Side-chain substitutions in a nanobody against an AraC family regulator

The target is an AraC family transcriptional regulator from Corynebacterium hindlerae, possibly a single domain of it, with the sequence: MYLTDPHPDDFSVFDVAPVATVVVRRRAVSGAQVPQLYDAALARISAATKFGDVIAHGPPFSLFRSLGDTMDVDIGVPGVLTAVDPNLLVSELPGGPLARLSYRGPQEQLPLAWAEFSARIAGQGLATIGPTWESYVDHPHRTDLYSVVA

The starting design is a 125-residue nanobody: QVQLQESGGGLVQAGGSLRLSCAASGHGSSFYLEGWFRQAPGKEREFVGAILSKTSAASYADSVKDRFTISRDNAKNTVYLEMNNLKPEDTAVYYCAATRGPSMPPDFSGFWDYWGQGTQVTVSS

This is the structural model for those sequences.
């Protein structure tokens, strides 16, 4: 599974199938709200995993969809939901051509890593055409950035 | 509350230079990330570059790399965009933006808490 690649290239573009996920979804979120939402969502998923209602298959992630002045956020894990839970949604990370940048620098510089990632995508003659996400492979030492590209 | 005001826009010939300023004022105008966007008529708003307020480390969109520089004057609470070797395709309204939020994809306008009103830059051939 590409989300658990132990030794990725620094930057790459590759084609993958969609990945099933279990998420907490929030709509119309400002950037300032994301850390608290992340903590709450992962606490919920941890509890569900402990009780066997979620089987996680990879590192946690935050997925972002821009809506002009606000964004929708999915926070969760690759995995399956084995029992109904009204606070959790079955969703997916999109497939198709993805770009990935594996970031190993200081966490406070992550926004600049995103800017460099976008620049590298454009430098390949590609455009971001869908949602983006951060995969927290080895927090705080490694965060993988993903974008759906065409 | 927090207000951002751009200045320094105008008409310039291709190959010329221009410096934009973004002065921040108001209660709570201490930011994590500051940046610049631009919007040409009929196009979507485009990310230009960003600077970490604390360290002044900066990153840029590919289209402006090596021609544009972002810097910050902490005493004046002002961010600058120095634009060199300007091209007609740089013609746009330029917006400054700022956030106190955590790291996010900067391309998404929803990640930015505060926006200026914009300043017009026109590059003639």
């Amino acid at each position: 599974m590409y989300l658990t690649d132990p030794h990725p290239d620094d930057f790459s573009v590759f084609d993958v199938a969609p990945v099933a996920t279990v998420v907490v979804r929030r709509r119309a979120v400002s950037g300032a709200q994301v850390p608290q939402l992340y903590d709450a969502a992962l606490a919920r998923i941890s509890a569900a995993t402990k009780f066997g209602d979620v089987i996680a298959h990879g590192p946690p992630f935050s997925l972002f969809r821009s809506l002009g002045d606000t964004m929708d956020v999915d926070i969760g894990v690759p995995g399956v939901l084995t029992a109904v839970d009204p606070n959790l949604l079955v969703s997916e990370l999109p497939g198709g051509p993805l770009a990935r940048l594996s970031y190993r620098g200081p966490q406070e510089q992550l926004p600049l890593a995103w800017a460099e990632f976008s620049a590298r995508i454009a430098g390949q003659g590609l455009a971001t055409i869908g949602p983006t996400w951060e995969s927290y492979v080895d927090h705080p030492h490694r965060t993988d950035l993903y974008s759906v590209v065409a | 509350q927090v207000q951002l005001q751009e200045s320094g826009g105008g008409l310039v010939q291709a190959g010329g230079s221009l410096r934009l300023s973004c002065a921040a004022s108001g209660h709570g105008s201490s930011f994590y990330l500051e940046g610049w966007f631009r919007q040409a008529p009929g196009k979507e708003r485009e990310f230009v570059g960003a600077i970490l307020s604390k360290t002044s480390a900066a990153s840029y969109a590919d289209s402006v790399k090596d021609r544009f520089t972002i810097s910050r004057d902490n005493a004046k609470n002002t961010v600058y965009l120095e634009m060199n070797n300007l091209k007609p395709e740089d013609t746009a309204v330029y917006y400054c933006a700022a956030t106190r939020g955590p790291s996010m994809p900067p391309d998404f306008s929803g990640f930015w808490d505060y926006w200026g009103q914009g300043t017009q830059v026109t590059v003639s051939s």

All structures and outcomes described here are model predictions, and none comes from an experiment. Residues are numbered sequentially along each chain, not by an antibody scheme.

The nanobody's CDR1, CDR2 and framework lie along a target helix and the loop leading into it, from Glu108 to Ala119. Its CDR3 reaches from that helix across a strand surface bearing the target's Phe64 and Met71 to a second helix at Gly31 to Pro35. Each variant is compared with the parent, the best design up to that point.

1. What does S103R do in CDR3? The modelled interface deteriorates. The binder's Ser103 only grazes the target's Pro111, and with arginine there the complex has no reliable predicted arrangement. A long, charged side chain may be hard to accommodate in this parent's loop.

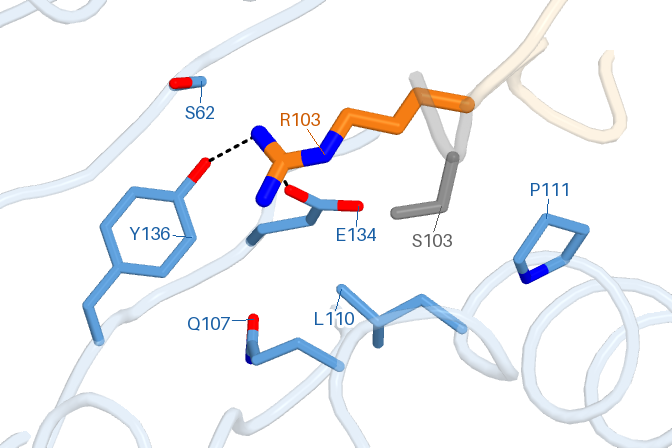
S103R near the target's Pro111, Glu134 and Tyr136, with the old side chain gray, the new one orange and target residues blue. Here and below, any dashes link polar atoms that lie close in one sampled model; the discussion ignores those that don't recur across predictions.

2. How does G101L, also in CDR3, fare? It makes the modelled interface deteriorate. The binder's Gly101 brushes the target's Gly31 and Ala32, and the leucine variant cannot be placed with confidence. There may be little room against this helix, or the loop may need backbone angles that glycine adopts most easily.

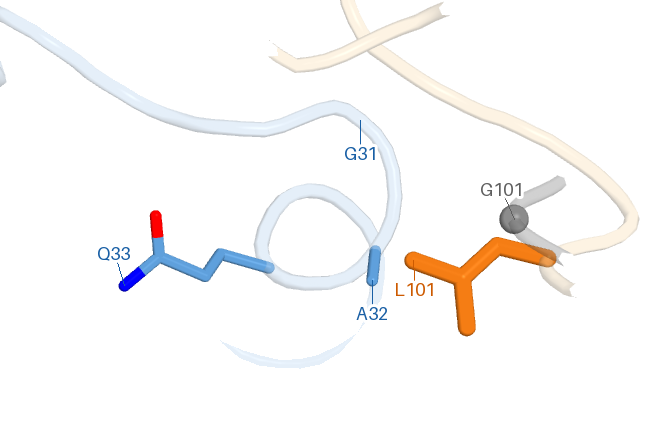
G101L, laid onto the parent's pose, beside the target's Gly31, Ala32 and Gln33.

3. What follows from Y32F in CDR1? The modelled interface deteriorates. The binder's Tyr32 rests against the target's Glu108 and Pro111 and hydrogen-bonds to the Glu108 backbone. Phenylalanine keeps the ring but lacks the hydroxyl, and the docking becomes uncertain, which suggests that the hydrogen bond helps locate the nanobody.

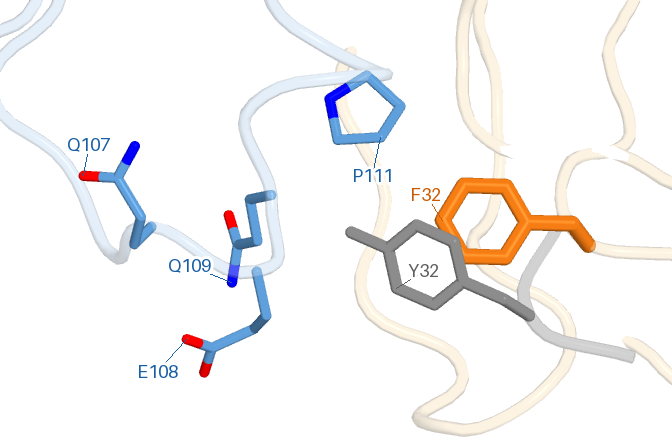
Y32F with the target's Glu108, Gln109 and Pro111.

4. What is the effect of G110A in CDR3? Deterioration of the modelled interface follows. The binder's Gly110 skims the target's Ser30, Gly31 and Gly68 to Thr70, while alanine leaves no dependable pose. Even a methyl group may crowd this spot or disturb the loop's turn.

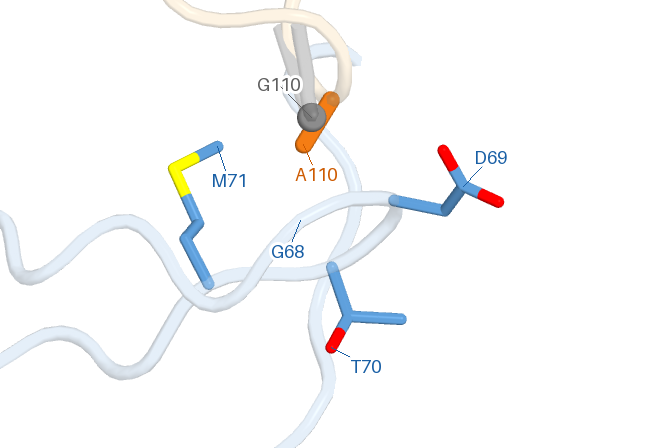
G110A beside the target's Gly68, Asp69, Thr70 and Met71.

5. How does G101Q compare with the parent? The modelled interface deteriorates sharply. Glutamine replaces the CDR3 glycine next to the target's Gly31 and Ala32, and the model cannot settle on a complex. Since polar glutamine and nonpolar leucine both lose ground, size or backbone freedom is a likelier cause than polarity.

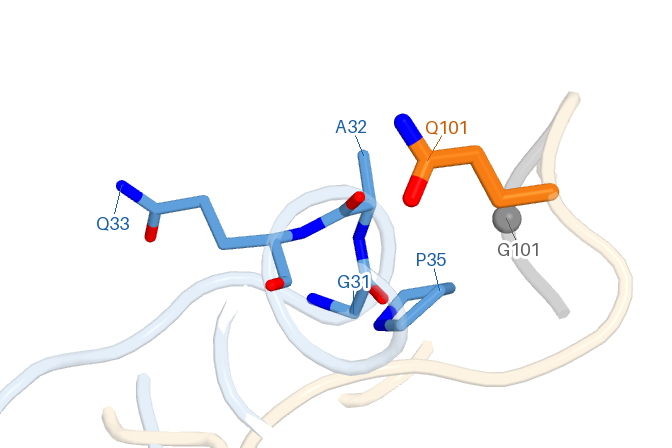
G101Q, overlaid on the parent's pose, near the target's Gly31, Ala32 and Pro35.

6. What happens with P105W, in the middle of CDR3? The modelled interface deteriorates greatly. The binder's Pro105 nestles against the target's Phe64 and Trp114, whereas the tryptophan variant has no trustworthy placement. A compact ring probably fits this aromatic surface better than a bulky indole, and proline also restrains the backbone.

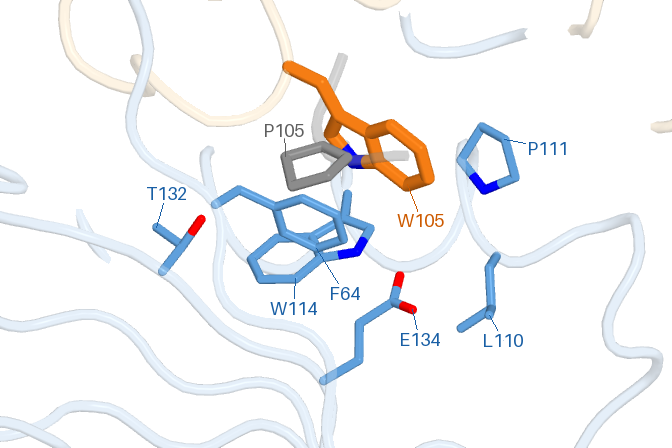
P105W among the target's Phe64, Pro111 and Trp114.

7. And P106V, one residue along? Here too the modelled interface deteriorates steeply. The binder's Pro106 lies against the target's Trp114, and with valine the pose is in doubt. Valine is similarly small and nonpolar, so the loss probably reflects proline's ring shape or its hold on the backbone.

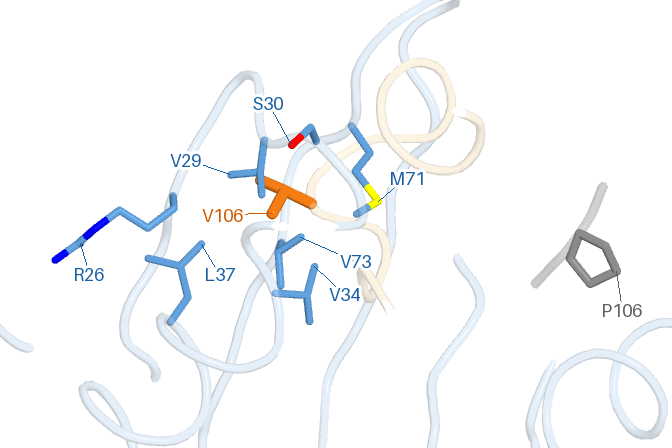
P106V, superposed on the parent's pose, with the target's Val34, Met71 and Val73.

8. What does P102R do in CDR3? The modelled interface is essentially unchanged, and the parent is retained. Arginine leans on the target's Pro35 as the binder's proline does, plausibly through the nonpolar part of its side chain. Elsewhere, the binder's Lys65 loses its salt bridge to the target's Glu116, and the binder's Phe111 leaves the target's Phe64, without evident net cost.

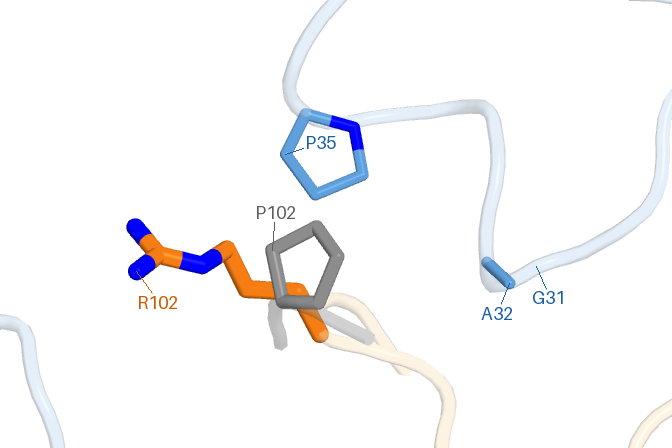
P102R beside the target's Gly31, Ala32 and Pro35.

9. How does the CDR3 substitution F108V turn out? The modelled interface deteriorates. The binder's Phe108 spreads over the target's strand residues Phe64, Ser66 and Thr132, and the valine variant docks with no certainty. A short, branched side chain probably cannot cover that surface as an aromatic ring does.

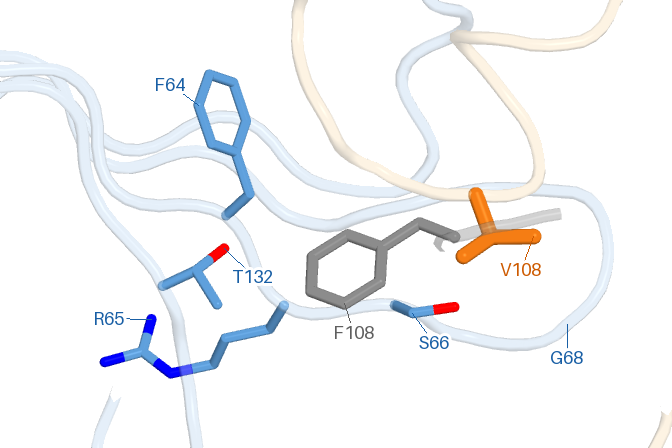
F108V, laid onto the parent's pose, with the target's Phe64, Ser66 and Thr132.

10. What comes of L52F in CDR2? The modelled interface suffers a large deterioration. The binder's Leu52 fits against the target's Glu108, Gln109 and Leu112, where a loop enters the helix. Phenylalanine yields no credible pose. Both residues are hydrophobic, so the larger, flatter ring is presumably the wrong shape for this site.

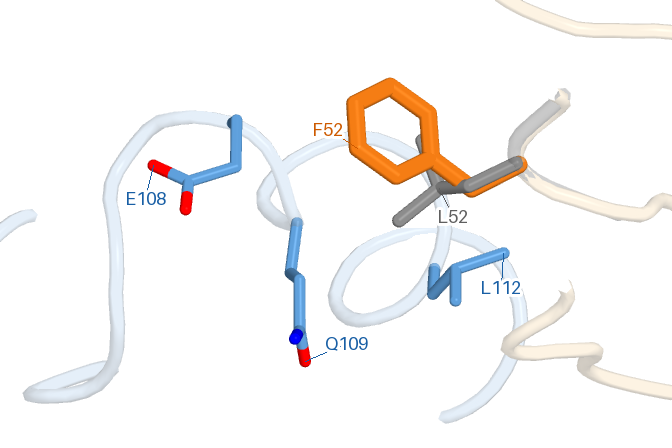
L52F, overlaid on the parent's pose, beside the target's Glu108, Gln109 and Leu112.

11. What about D113N, near the end of CDR3? The modelled interface deteriorates severely. The binder's Asp113 makes only glancing contact with the target's Ala32, yet asparagine leaves the complex unresolved. That contact does not explain the result, though the lost negative charge may help shape the loop.

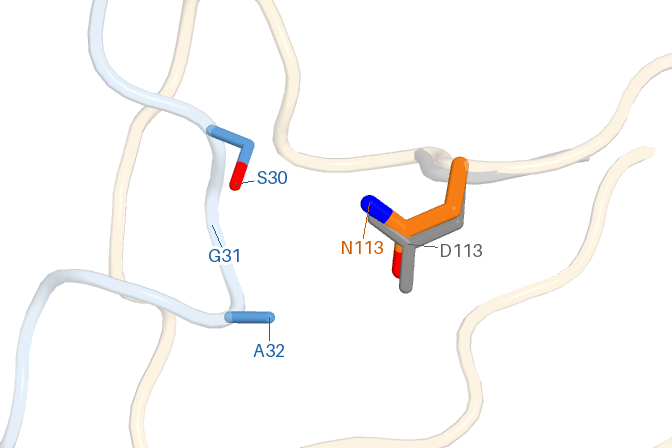
D113N, superposed on the parent's pose, near the target's Ser30, Gly31 and Ala32.

12. How does D107I in CDR3 perform? The modelled interface improves, and this variant becomes the parent. The binder's Asp107 hydrogen-bonds to the target's Ser118, while isoleucine packs against that same helix residue. A nonpolar side chain may suit the site because it avoids the cost of partly burying a charge. The loop's other contacts shift too: the binder's Met104 gains the target's Phe64, the binder's Phe108 and Phe111 lose it, and Phe111 also leaves the target's Met71.

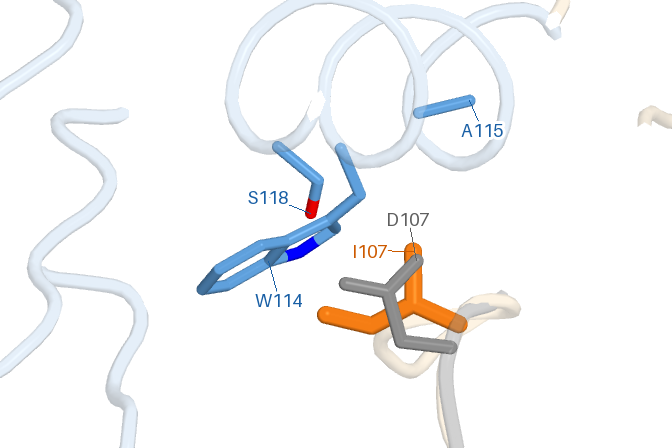
D107I with the target's Trp114, Ala115 and Ser118.

13. What does S103R do in the parent carrying Ile107? The modelled interface improves, and Arg103 is carried forward. The binder's Ser103 now lightly touches the target's Gly31, Val34 and Glu134, whereas arginine reaches out to rest on the target's Tyr38. The binder's Phe111 settles onto the target's Phe64, Met71 and Val73, as the binder's Met104 withdraws from Gly31, Phe64 and Met71. The same substitution was unfavorable in variant 1, and only residue 107 differs, so Ile107 may position the loop in a way that gives arginine room.

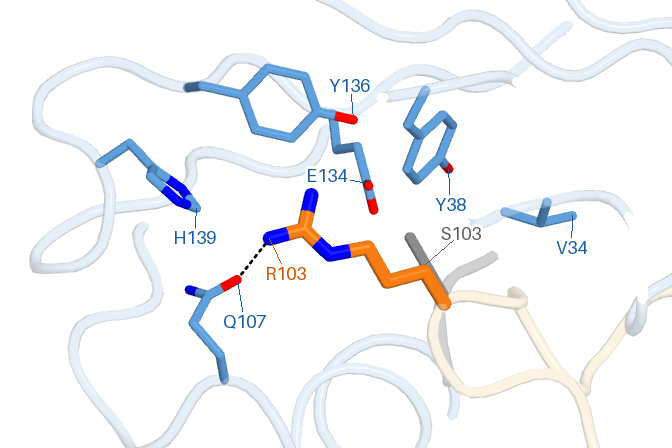
S103R with the target's Val34, Tyr38, Glu134 and Tyr136.

14. What is the result of P106M in CDR3? The modelled interface deteriorates markedly. In this parent the binder's Pro106 sits against the target's Pro111, and methionine leaves the nanobody without a convincing placement. Neither branched valine nor flexible methionine stands in for it, which points to a role for proline's rigid ring.

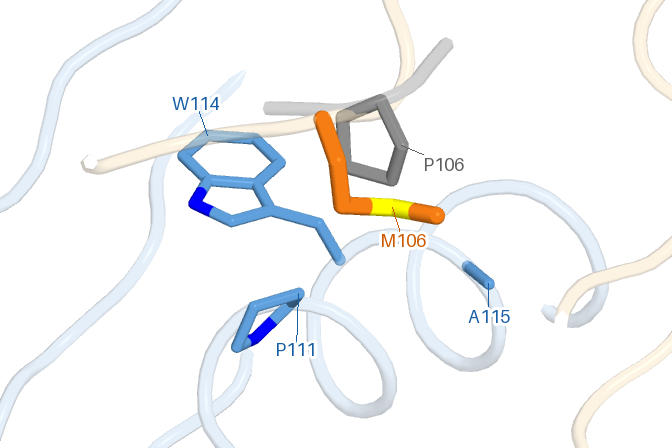
P106M near the target's Pro111, Trp114 and Ala115.

15. How does G101D fare in CDR3? Deterioration of the modelled interface is large. The binder's Gly101 still just meets the target's Gly31 and Ala32, and aspartate gives no stable prediction of the complex. Nonpolar, polar and charged replacements have all done worse, consistent with a need for glycine's small size or flexibility.

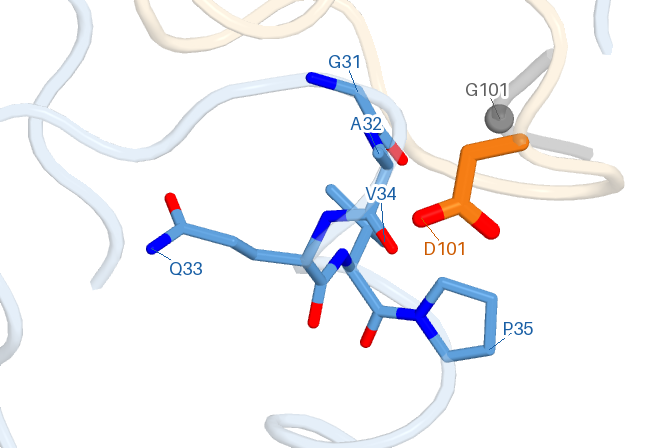
G101D, laid onto the parent's pose, beside the target's Gly31, Ala32 and Pro35.

16. What follows from M104G in CDR3? The modelled interface improves greatly, making this variant the new parent. The binder's Met104 has only faint contact with the target's Gly31 and Pro111, and glycine likewise just grazes Phe64, Pro111, Trp114 and Glu134. The larger changes are elsewhere. The binder's Arg103 moves from the target's Tyr38 to Val34, and the binder's Tyr32 gains packing against the target's Glu108. The binder's Ser59 switches its hydrogen bond from the backbone of the target's Glu116 to that of Leu112, while the binder's Phe108 leaves the target's Thr132. Removing a bulky, little-used side chain plausibly lets the loop and the whole nanobody seat better.

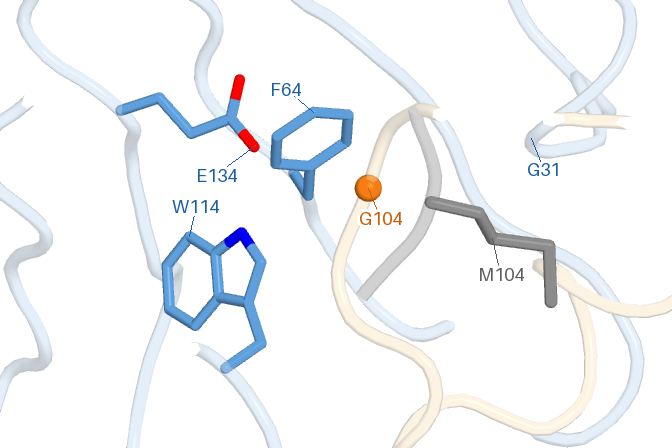
M104G with the target's Gly31, Phe64, Trp114 and Glu134.

17. What does T55N do in CDR2? The modelled interface stays much the same, so the parent keeps its threonine. The binder's Thr55 has no consistent contact with the target, and asparagine only brushes the target's Gln109. Exchanging small polar residues at the rim seems to matter little.

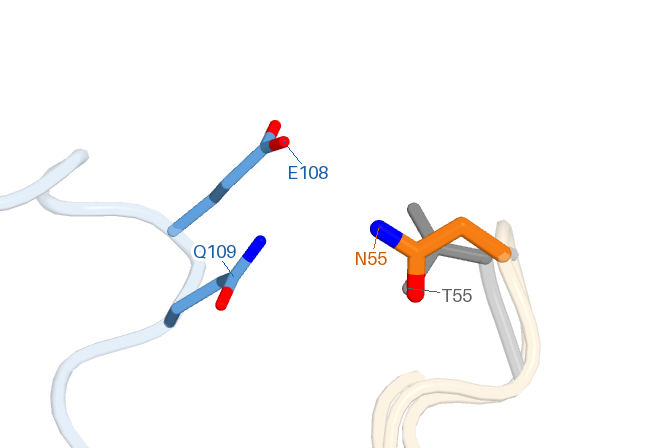
T55N near the target's Glu108 and Gln109.

18. How does F111T in CDR3 turn out? The modelled interface deteriorates heavily. The binder's Phe111 presses against the target's Gly31 and Met71, and its backbone hydrogen-bonds to the backbone of Gly31. Threonine hardly reaches either residue, and that bond disappears. The binder's Pro102, Pro105 and Phe108 also lose their packing against the target's Pro35, Met71 and Arg65, respectively. The aromatic ring probably anchors much of the loop.

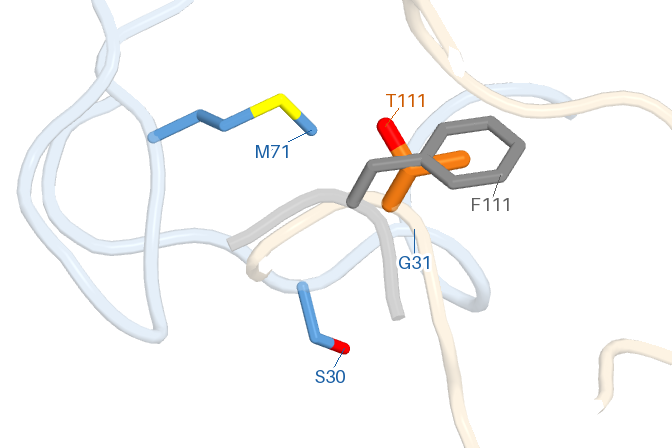
F111T beside the target's Ser30, Gly31 and Met71.

The best design is variant 16, which combines D107I, S103R and M104G. Its modelled interface is confidently predicted and greatly improved over the start. Its sequence is: QVQLQESGGGLVQAGGSLRLSCAASGHGSSFYLEGWFRQAPGKEREFVGAILSKTSAASYADSVKDRFTISRDNAKNTVYLEMNNLKPEDTAVYYCAATRGPRGPPIFSGFWDYWGQGTQVTVSS

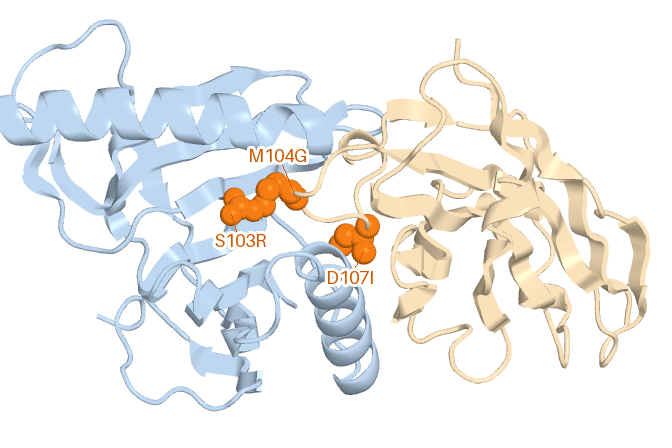
The whole final complex, with the target pale blue, the binder pale orange and side chains that differ from the start as orange spheres.

Along the target's Glu108 to Ala122 stretch, the predictions favor close-fitting side chains with well-placed hydrogen bonds. The binder needs tyrosine at 32, whose hydroxyl can reach the target's Glu108 backbone, and leucine in preference to phenylalanine at 52, against Gln109 and Leu112. At 107, isoleucine is preferred to aspartate against the target's Ser118. The binder's Leu33, Phe47, Ser59 and Asp62 also contact this helix but were not varied.

Across the target's Phe64, Met71 and Trp114 surface, the predictions favor rings: the binder's Pro105 and Pro106 for a compact, rigid fit, and Phe108 and Phe111 for broad coverage. With Ile107 present, they favor arginine at 103, which in the final design lies against the target's Val34 and Pro35 and hydrogen-bonds to Tyr136. They also favor glycine at binder positions 101, 104 and 110, and aspartate at 113, which ends up hydrogen-bonded to the target's Ser30.

Binder positions 55 and 102 each tolerate the one substitution tried. What the predictions disfavor is adding bulk at the glycines or at 52, replacing the paired prolines, shrinking the phenylalanines, and removing the hydroxyl at 32 or the charge at 113.